An exposed patch of beta strands and loops poses an awkward chemical problem: a binder must cover small hydrophobic side chains while accommodating the acids and lysines scattered among them. The target here was such a patch on an RNA-binding S4 domain-containing protein from Bacillota, and the binder was a nanobody. All structures came from computation, and every gain or loss in binding was a prediction, never a measurement.

Target sequence: MRIDKFLKDSRLVKRRTIAKQLCDAKKIAVNDKKVKAGAEVKLADIITIEYAKMVLKVEIVSLKIELSKALASTCYEEVARVIKEDKTYDA

Starting nanobody: QVQLVESGGGLVQPGGSLRLSCAASRSTFKNMTWGWYRQAPGKERESVASHYSTGRIVYADSVKGRFTISRDNAKNTVYLQMNSLKPEDTAVYYCTTYDFVTEVRSWGQGTQVTVSS

The two are predicted to dock like this:
């Protein structure tokens, strides 16, 4: 399955065009390698997604994605989350 | 890299039970997600059960109620208890870990489970 389709169908990203934009901006990695929107993903792959205020790592646990809003997220599990902080120098 | 050693596979009659074990070479369960995957001949690998570092446990629908994943921190070992086995459960079973601190995934060599009528 293409990474851009996976990101959209899992609802990790709202639209496929946004998934492509994130890939082009080098904000999407599969197993710690930056990928283009057409890259293939497989079960157990770790996807790293750099959002504006956080970085999310998820494991793919199913490629048979429930397309309902309530169940789409069952195809992955969160394995790490890092909140991006503004650089602030304390005295 | 964590070395994983699987054991407990074998031949069993339908309705029987087996317990798979996966021993890890290093003790860092706090940072690891564990998984059991299986691959039958001519089929794609599929997830069976996962034990996430948060304590969350997830099963494939096909094994819910029959399989139980557990861990023994003192032995650095994860288990898969397989009850009510069916011919459809015949596969090579792989243990896997993901260490989210080192960002390294490790796989075992696999153990064969055969359920034959």
């Amino acid at each position: 399955m293409r990474i851009d389709k996976f990101l959209k169908d899992s609802r990790l990203v709202k639209r496929r065009t946004i998934a492509k934009q994130l890939c082009d901006a080098k904000k999407i990695a599969v197993n710690d390698k930056k990928v283009k929107a057409g890259a293939e993903v497989k079960l157990a792959d770790i996807i790293t997604i750099e959002y504006a205020k956080m970085v999310l790592k998820v494991e793919i646990v199913s490629l048979k994605i429930e397309l309902s809003k309530a169940l789409a997220s069952t195809c992955y599990e969160e394995v790490a989350r890092v909140i991006k902080e503004d650089k602030t120098y304390d005295a | 890299q964590v070395q994983l050693v699987e054991s407990g596979g074998g031949l069993v009659q339908p309705g029987g039970s087996l317990r798979l074990s996966c021993a890890a070479s290093r003790s860092t369960f706090k940072n690891m997600t564990w998984g059991w995957y299986r691959q039958a001949p001519g089929k794609e690998r599929e997830s069976v059960a996962s034990h996430y570092s948060t304590g969350r446990i997830v099963y494939a629908d096909s094994v819910k109620g029959r399989f139980t994943i557990s861990r023994d921190n003192a032995k650095n070992t994860v288990y898969l208890q397989m009850n009510s086995l069916k011919p459809e459960d015949t596969a090579v079973y792989y243990c896997t870990t993901y260490d989210f601190v080192t960002e390294v995934r490790s796989w075992g060599q696999g153990t064969q489970v055969t359920v034959s009528s």

Numbering runs sequentially along each chain, not by an antibody scheme. At the start, the binder's CDR3 did much of the work: Tyr98 lay against target Ile46 and Val79, Phe100 against Ala80, and Glu103 and Arg105 formed salt bridges with Lys57 and Glu59. In CDR2, Tyr52 and Arg56 met target Glu77, while framework Tyr37 and Trp107 covered target Ala44.

Round 1 changed tryptophan 34 to tyrosine and glutamate 103 to glycine, and the score was essentially level. Binder position 34, in CDR1, made no lasting contact either way. Glu103 had paired with target Lys57 but also sat near the like-charged Asp32, so glycine may have removed an attraction and a repulsion together. The starting design remained the running best.

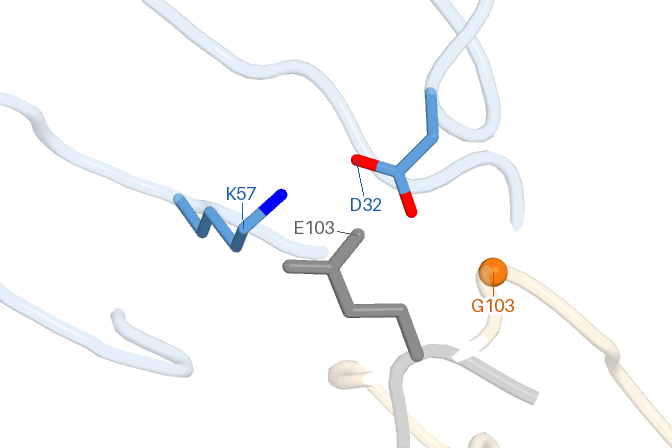
Glutamate 103 to glycine near target Asp32 and Lys57, with the old side chain gray, the new one orange and target residues blue. Dashes in these pictures mark polar contacts in a single prediction; a bond that most other predictions lack is treated as absent in the text.

Round 2 combined tyrosine 98 to histidine, glutamate 103 to asparagine and arginine 105 to methionine, and was inferior by the score. The variant had no reliable docked position. It gave up both CDR3 salt bridges and the ring covering target Ile46 and Val79, so blame could not be divided.

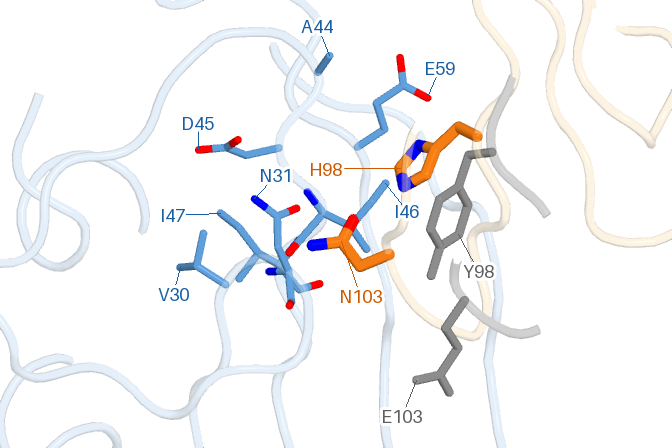
Glutamate 103 to asparagine and tyrosine 98 to histidine, overlaid on the earlier pose near target Asn31, Ile46 and Glu59.

In round 3, tyrosine 52 to arginine with arginine 105 to glutamine was expected to hurt. Arginine might seem a natural partner for target Glu77, where Tyr52 had rested, but no convincing complex emerged. Neutral glutamine also could not replace Arg105's salt bridge to target Glu59.

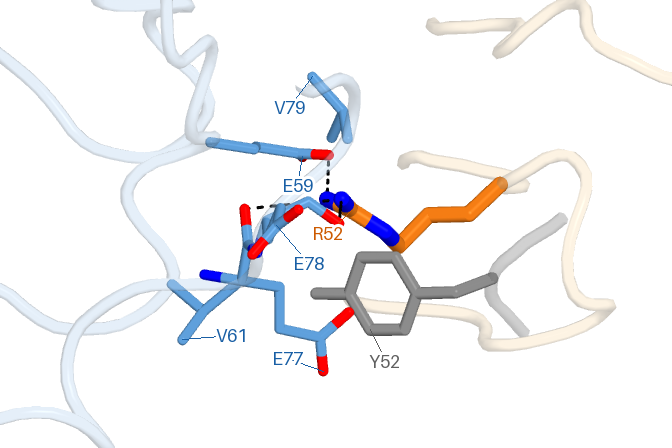
Tyrosine 52 to arginine near target Glu59, Glu77 and Val79.

Round 4 tried tyrosine 52 to histidine, tyrosine 98 to glycine and arginine 105 to glutamate, an inferior set by the score. The binder's placement became uncertain. In the old arrangement, glycine would have uncovered target Ile46, and Glu105 would have faced another acid, target Glu59.

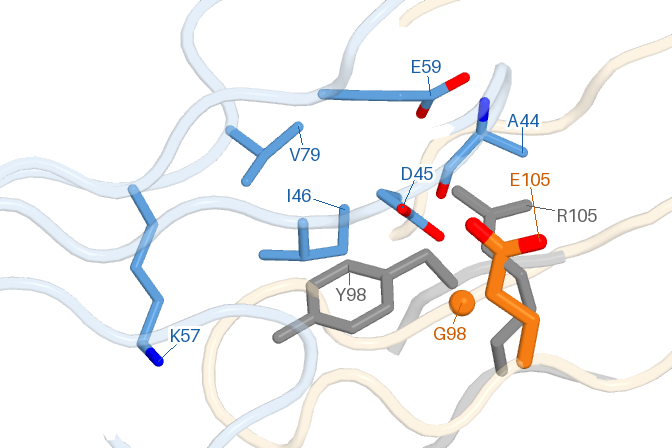
Arginine 105 to glutamate and tyrosine 98 to glycine, overlaid on the earlier pose near target Ile46, Glu59 and Val79.

Valine 58 to tyrosine and arginine 105 to lysine, in round 5, were expected to hurt. Again the docking was unreliable. Lysine kept the charge, but perhaps could not match the way arginine's broad guanidinium bonded to both target Glu59 and the Ala44 backbone. Alternatively, tyrosine may have been too bulky where Val58 had only grazed target Glu77.

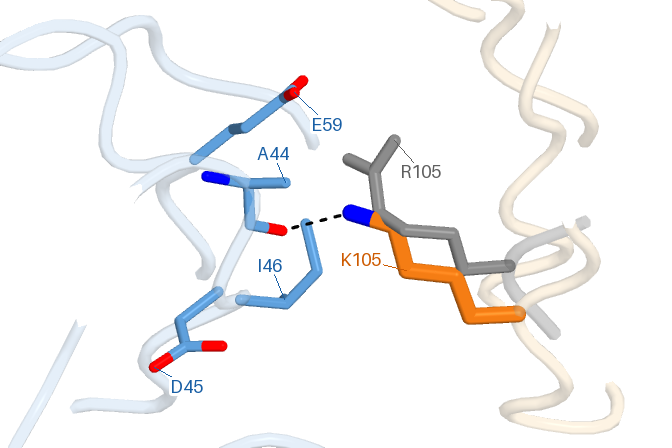
Arginine 105 to lysine near target Ala44 and Glu59.

Round 6 paired tyrosine 52 to histidine with arginine 105 to aspartate and came out inferior, with no dependable binding mode. A short acid was an unlikely partner for target Glu59. Every Arg105 replacement so far had fared poorly, though none had been made alone.

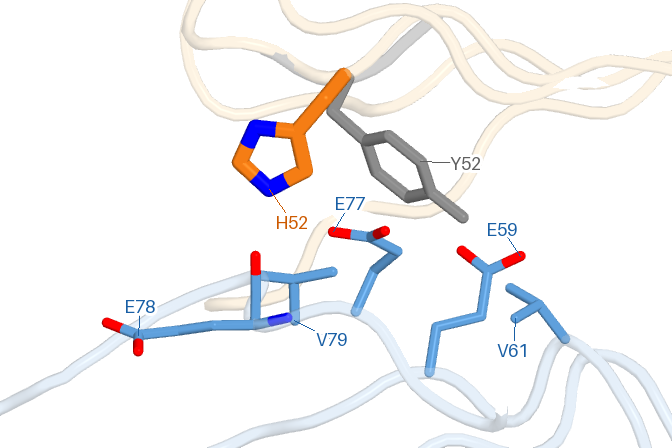
Tyrosine 52 to histidine, overlaid on the earlier pose near target Glu59, Glu77 and Val79.

The lone mutation of round 7, isoleucine 57 to threonine in CDR2, was expected to hurt. Binder Ile57 had no stable contact with the target, so the contacts did not explain why the docking turned uncertain. The starting complex may simply have been easy to unsettle, which argues for caution in reading the preceding rounds.

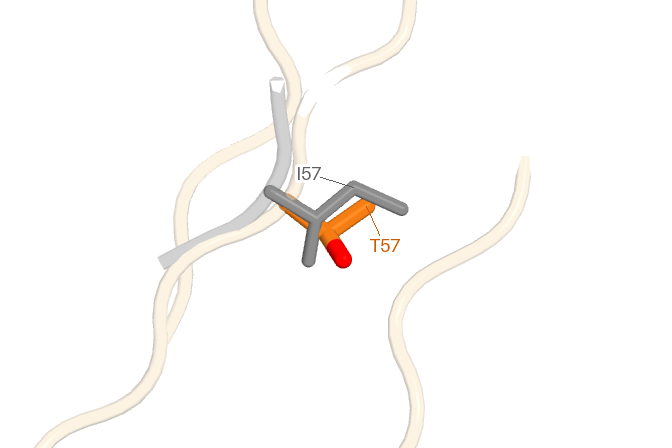
Isoleucine 57 to threonine, overlaid on the earlier pose with no target residue close enough to draw.

Round 8 changed threonine 33 to asparagine and glutamate 103 to lysine, and was superior by the score. Lys103 gave up the salt bridge to target Lys57 and settled against Asp32, plausibly turning a charge conflict into a match. Asn33, in CDR1, only brushed target Ile46 and Val79. Elsewhere, binder Arg45 and Ser47 gained packing on target Leu43 and Val61, and Tyr98 hydrogen-bonded to Asp32, while the Tyr98 contact with Val79 and the Phe100 contact with Ala80 lapsed. Neither mutation could take sole credit, and both entered the running best.

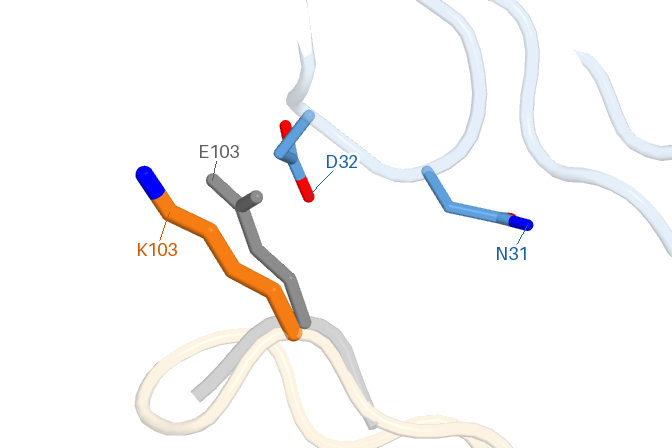
Glutamate 103 to lysine near target Asn31 and Asp32, with the old binder overlaid on the new pose.

Threonine 28 to isoleucine, serine 50 to glutamine and threonine 102 to lysine made up round 9 and were expected to help. Binder positions 28 and 102 stayed clear of the target, and Gln50 skimmed target Glu59 as serine had. The gain was a hydrogen bond from binder Thr54 to the target's Val79 backbone, suggesting an indirect effect. All three were carried forward.

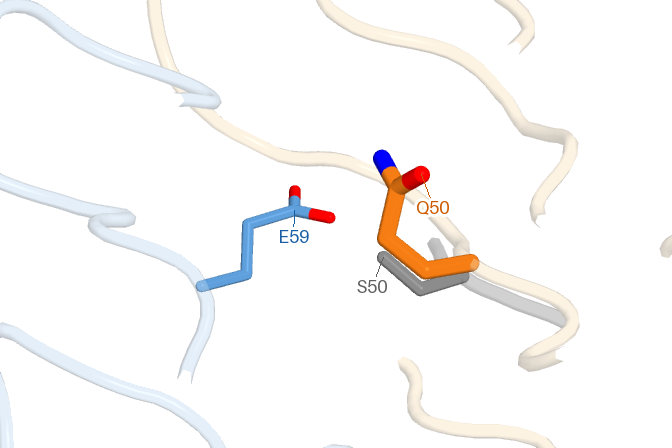
Serine 50 to glutamine beside target Glu59.

Round 10, tyrosine 52 to valine with phenylalanine 100 to threonine, was far inferior by the score. In the running best, Tyr52 spanned target Glu59, Glu77 and Val79, and Phe100 lay against Lys57. The variant docked differently, with Val52 just reaching target Thr74 and Thr100 holding no contact. Small branched side chains probably could not cover the strands as rings did.

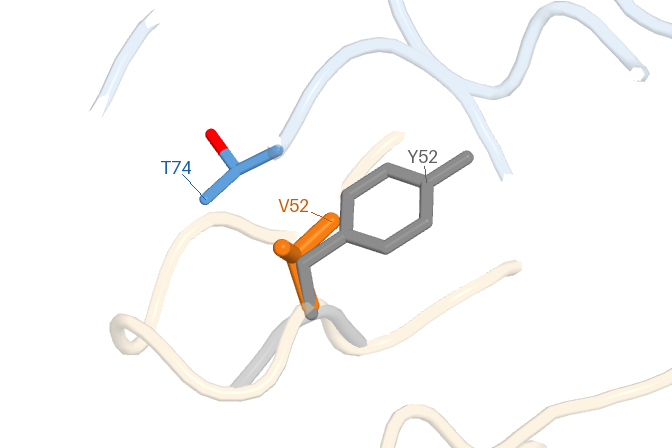
Tyrosine 52 to valine near target Thr74, with the old binder overlaid on the new pose.

Round 11 changed only phenylalanine 100 to tyrosine, which was expected to help and joined the running best. The ring still rested on target Lys57, and the new hydrogen bonds lay elsewhere: binder Glu44 to target Ser62 and the Leu63 backbone, and Tyr52 to Glu59. The hydroxyl may have suited these polar surroundings and subtly reseated the binder.

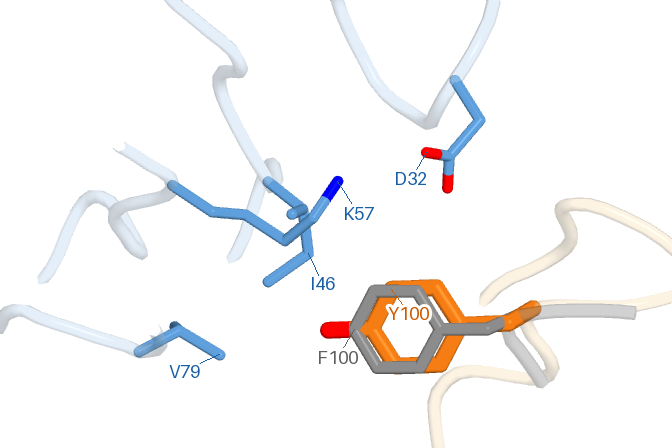
Phenylalanine 100 to tyrosine among target Asp32, Ile46, Lys57 and Val79.

In round 12, tyrosine 100 to phenylalanine plus lysine 103 to glycine was expected to hurt badly. Lys103 had packed against target Asp32 and bonded to its backbone, whereas glycine hardly reached it. Phe100 touched target Lys57 and Ala80, but both hydrogen bonds from binder Glu44 disappeared.

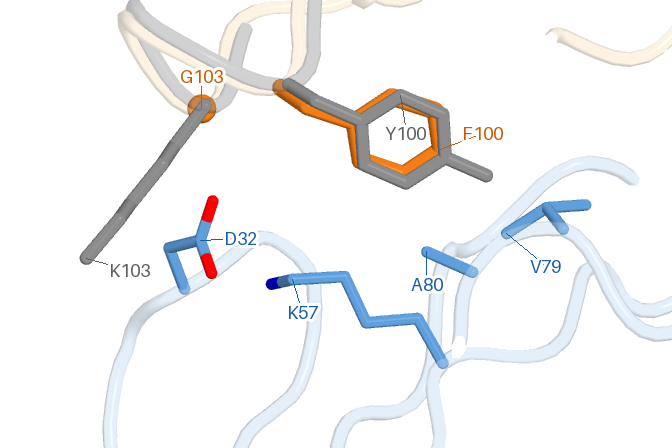
Tyrosine 100 to phenylalanine and lysine 103 to glycine near target Asp32, Lys57 and Ala80, with the old binder overlaid on the new pose.

Round 13 took asparagine 33 to threonine and tyrosine 100 to phenylalanine, and the result was markedly inferior. Binder position 33 traded a faint contact with target Ile46 for one with Val79. Phe100 added packing on Val79, and binder Thr54 on Ala80, yet Glu44 again lost both bonds. Extra hydrophobic contact apparently did not compensate.

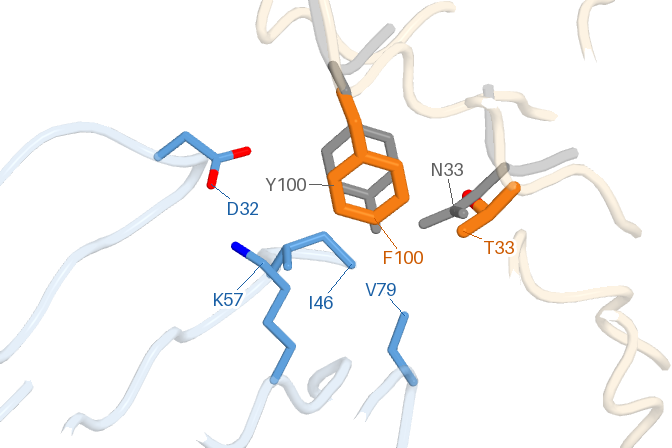
Tyrosine 100 to phenylalanine and asparagine 33 to threonine near target Ile46, Lys57 and Val79.

Asparagine 33 to threonine with tryptophan 34 to tyrosine, in round 14, was far inferior by the score. Neither position engaged the target firmly. Binder Tyr37 gained a bond to the target's Ala44 backbone, but Glu44 lost its bond to Leu63, and Arg45 left Leu43. Since the tryptophan mutation had been tolerated in round 1, suspicion leaned toward losing Asn33, although that was in a different background.

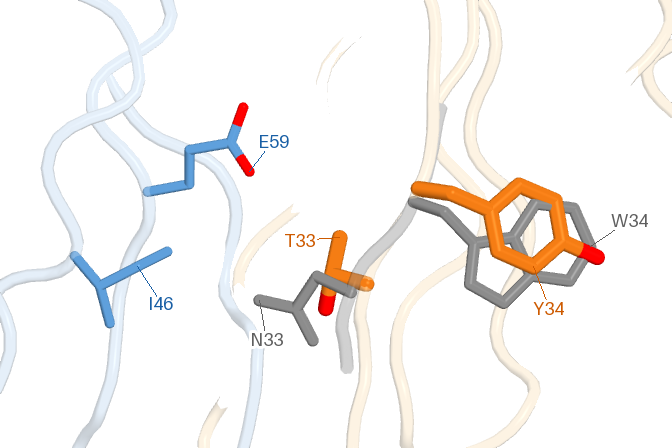
Asparagine 33 to threonine and tryptophan 34 to tyrosine near target Ile46 and Glu59.

Round 15 combined tryptophan 34 to tyrosine, tyrosine 100 to phenylalanine and lysine 103 to glycine, and was expected to hurt greatly. Tyr34 made no contact, Phe100 slipped off target Lys57, and Gly103 only grazed Asp32. Binder Glu44 lost both bonds and Tyr37 lost its bond to the target's Ile60 backbone, suggesting that the loosening had spread to the framework.

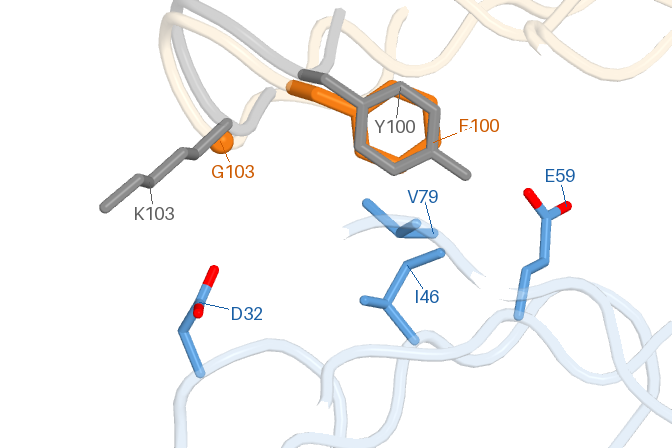
Tyrosine 100 to phenylalanine and lysine 103 to glycine near target Asp32, Ile46 and Val79, with the old binder overlaid on the new pose.

Round 16 changed tyrosine 52 to histidine, tyrosine 98 to histidine and tyrosine 100 to asparagine, and was much inferior, with no credible docked position. Tyr52 had combined packing on target Val79 with a bond to Glu59, Tyr98 had covered Ile46 while bonding to Asn31 and Asp32, and Tyr100 had lain on Lys57. The smaller polar replacements probably lacked the reach and surface for these jobs.

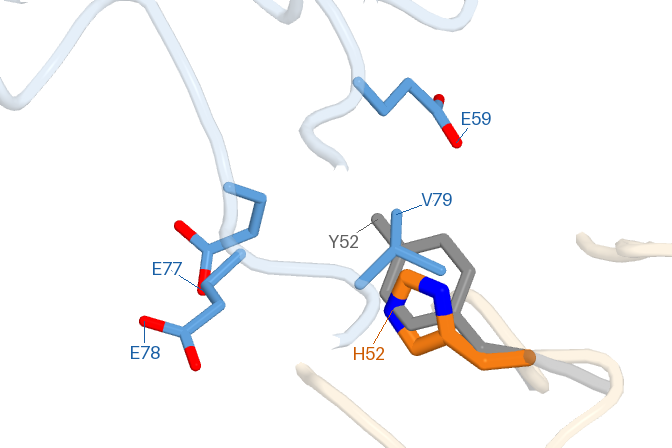
Tyrosine 52 to histidine, overlaid on the earlier pose near target Glu59, Glu77, Glu78 and Val79.

The best design overall came from round 11 and carried Ile28, Asn33, Gln50, Tyr100, Lys102 and Lys103. It was far superior to the start by the score, and its interface was predicted with confidence.

Final nanobody: QVQLVESGGGLVQPGGSLRLSCAASRSIFKNMNWGWYRQAPGKERESVAQHYSTGRIVYADSVKGRFTISRDNAKNTVYLQMNSLKPEDTAVYYCTTYDYVKKVRSWGQGTQVTVSS

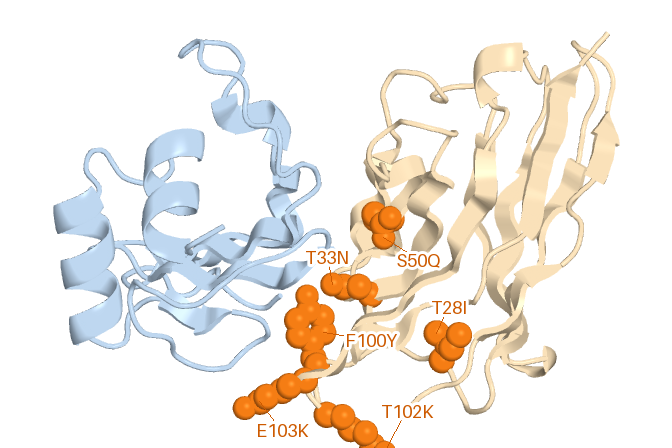
The whole final complex, with the target pale blue, the binder pale orange and side chains that differ from the start as orange spheres.

The predictions favored tyrosines at binder positions 52, 98 and 100, laid over target Val79, Ile46 and Lys57, with the first two also hydrogen-bonding to polar neighbors. They favored positive side chains facing the target's acids: Lys103 at Asp32 and Arg105 at Glu59. The framework completed the modelled interface, with Tyr37, Arg45, Ser47 and Trp107 covering target Leu43, Ala44 and Val61, and Glu44 bonding to Ser62 and Leu63. Asn33 looked worth keeping despite its slight contact. Designs fared worse when they shrank the rings, replaced Arg105 or gave up Lys103, although among these favored residues only Tyr100 was ever tested alone.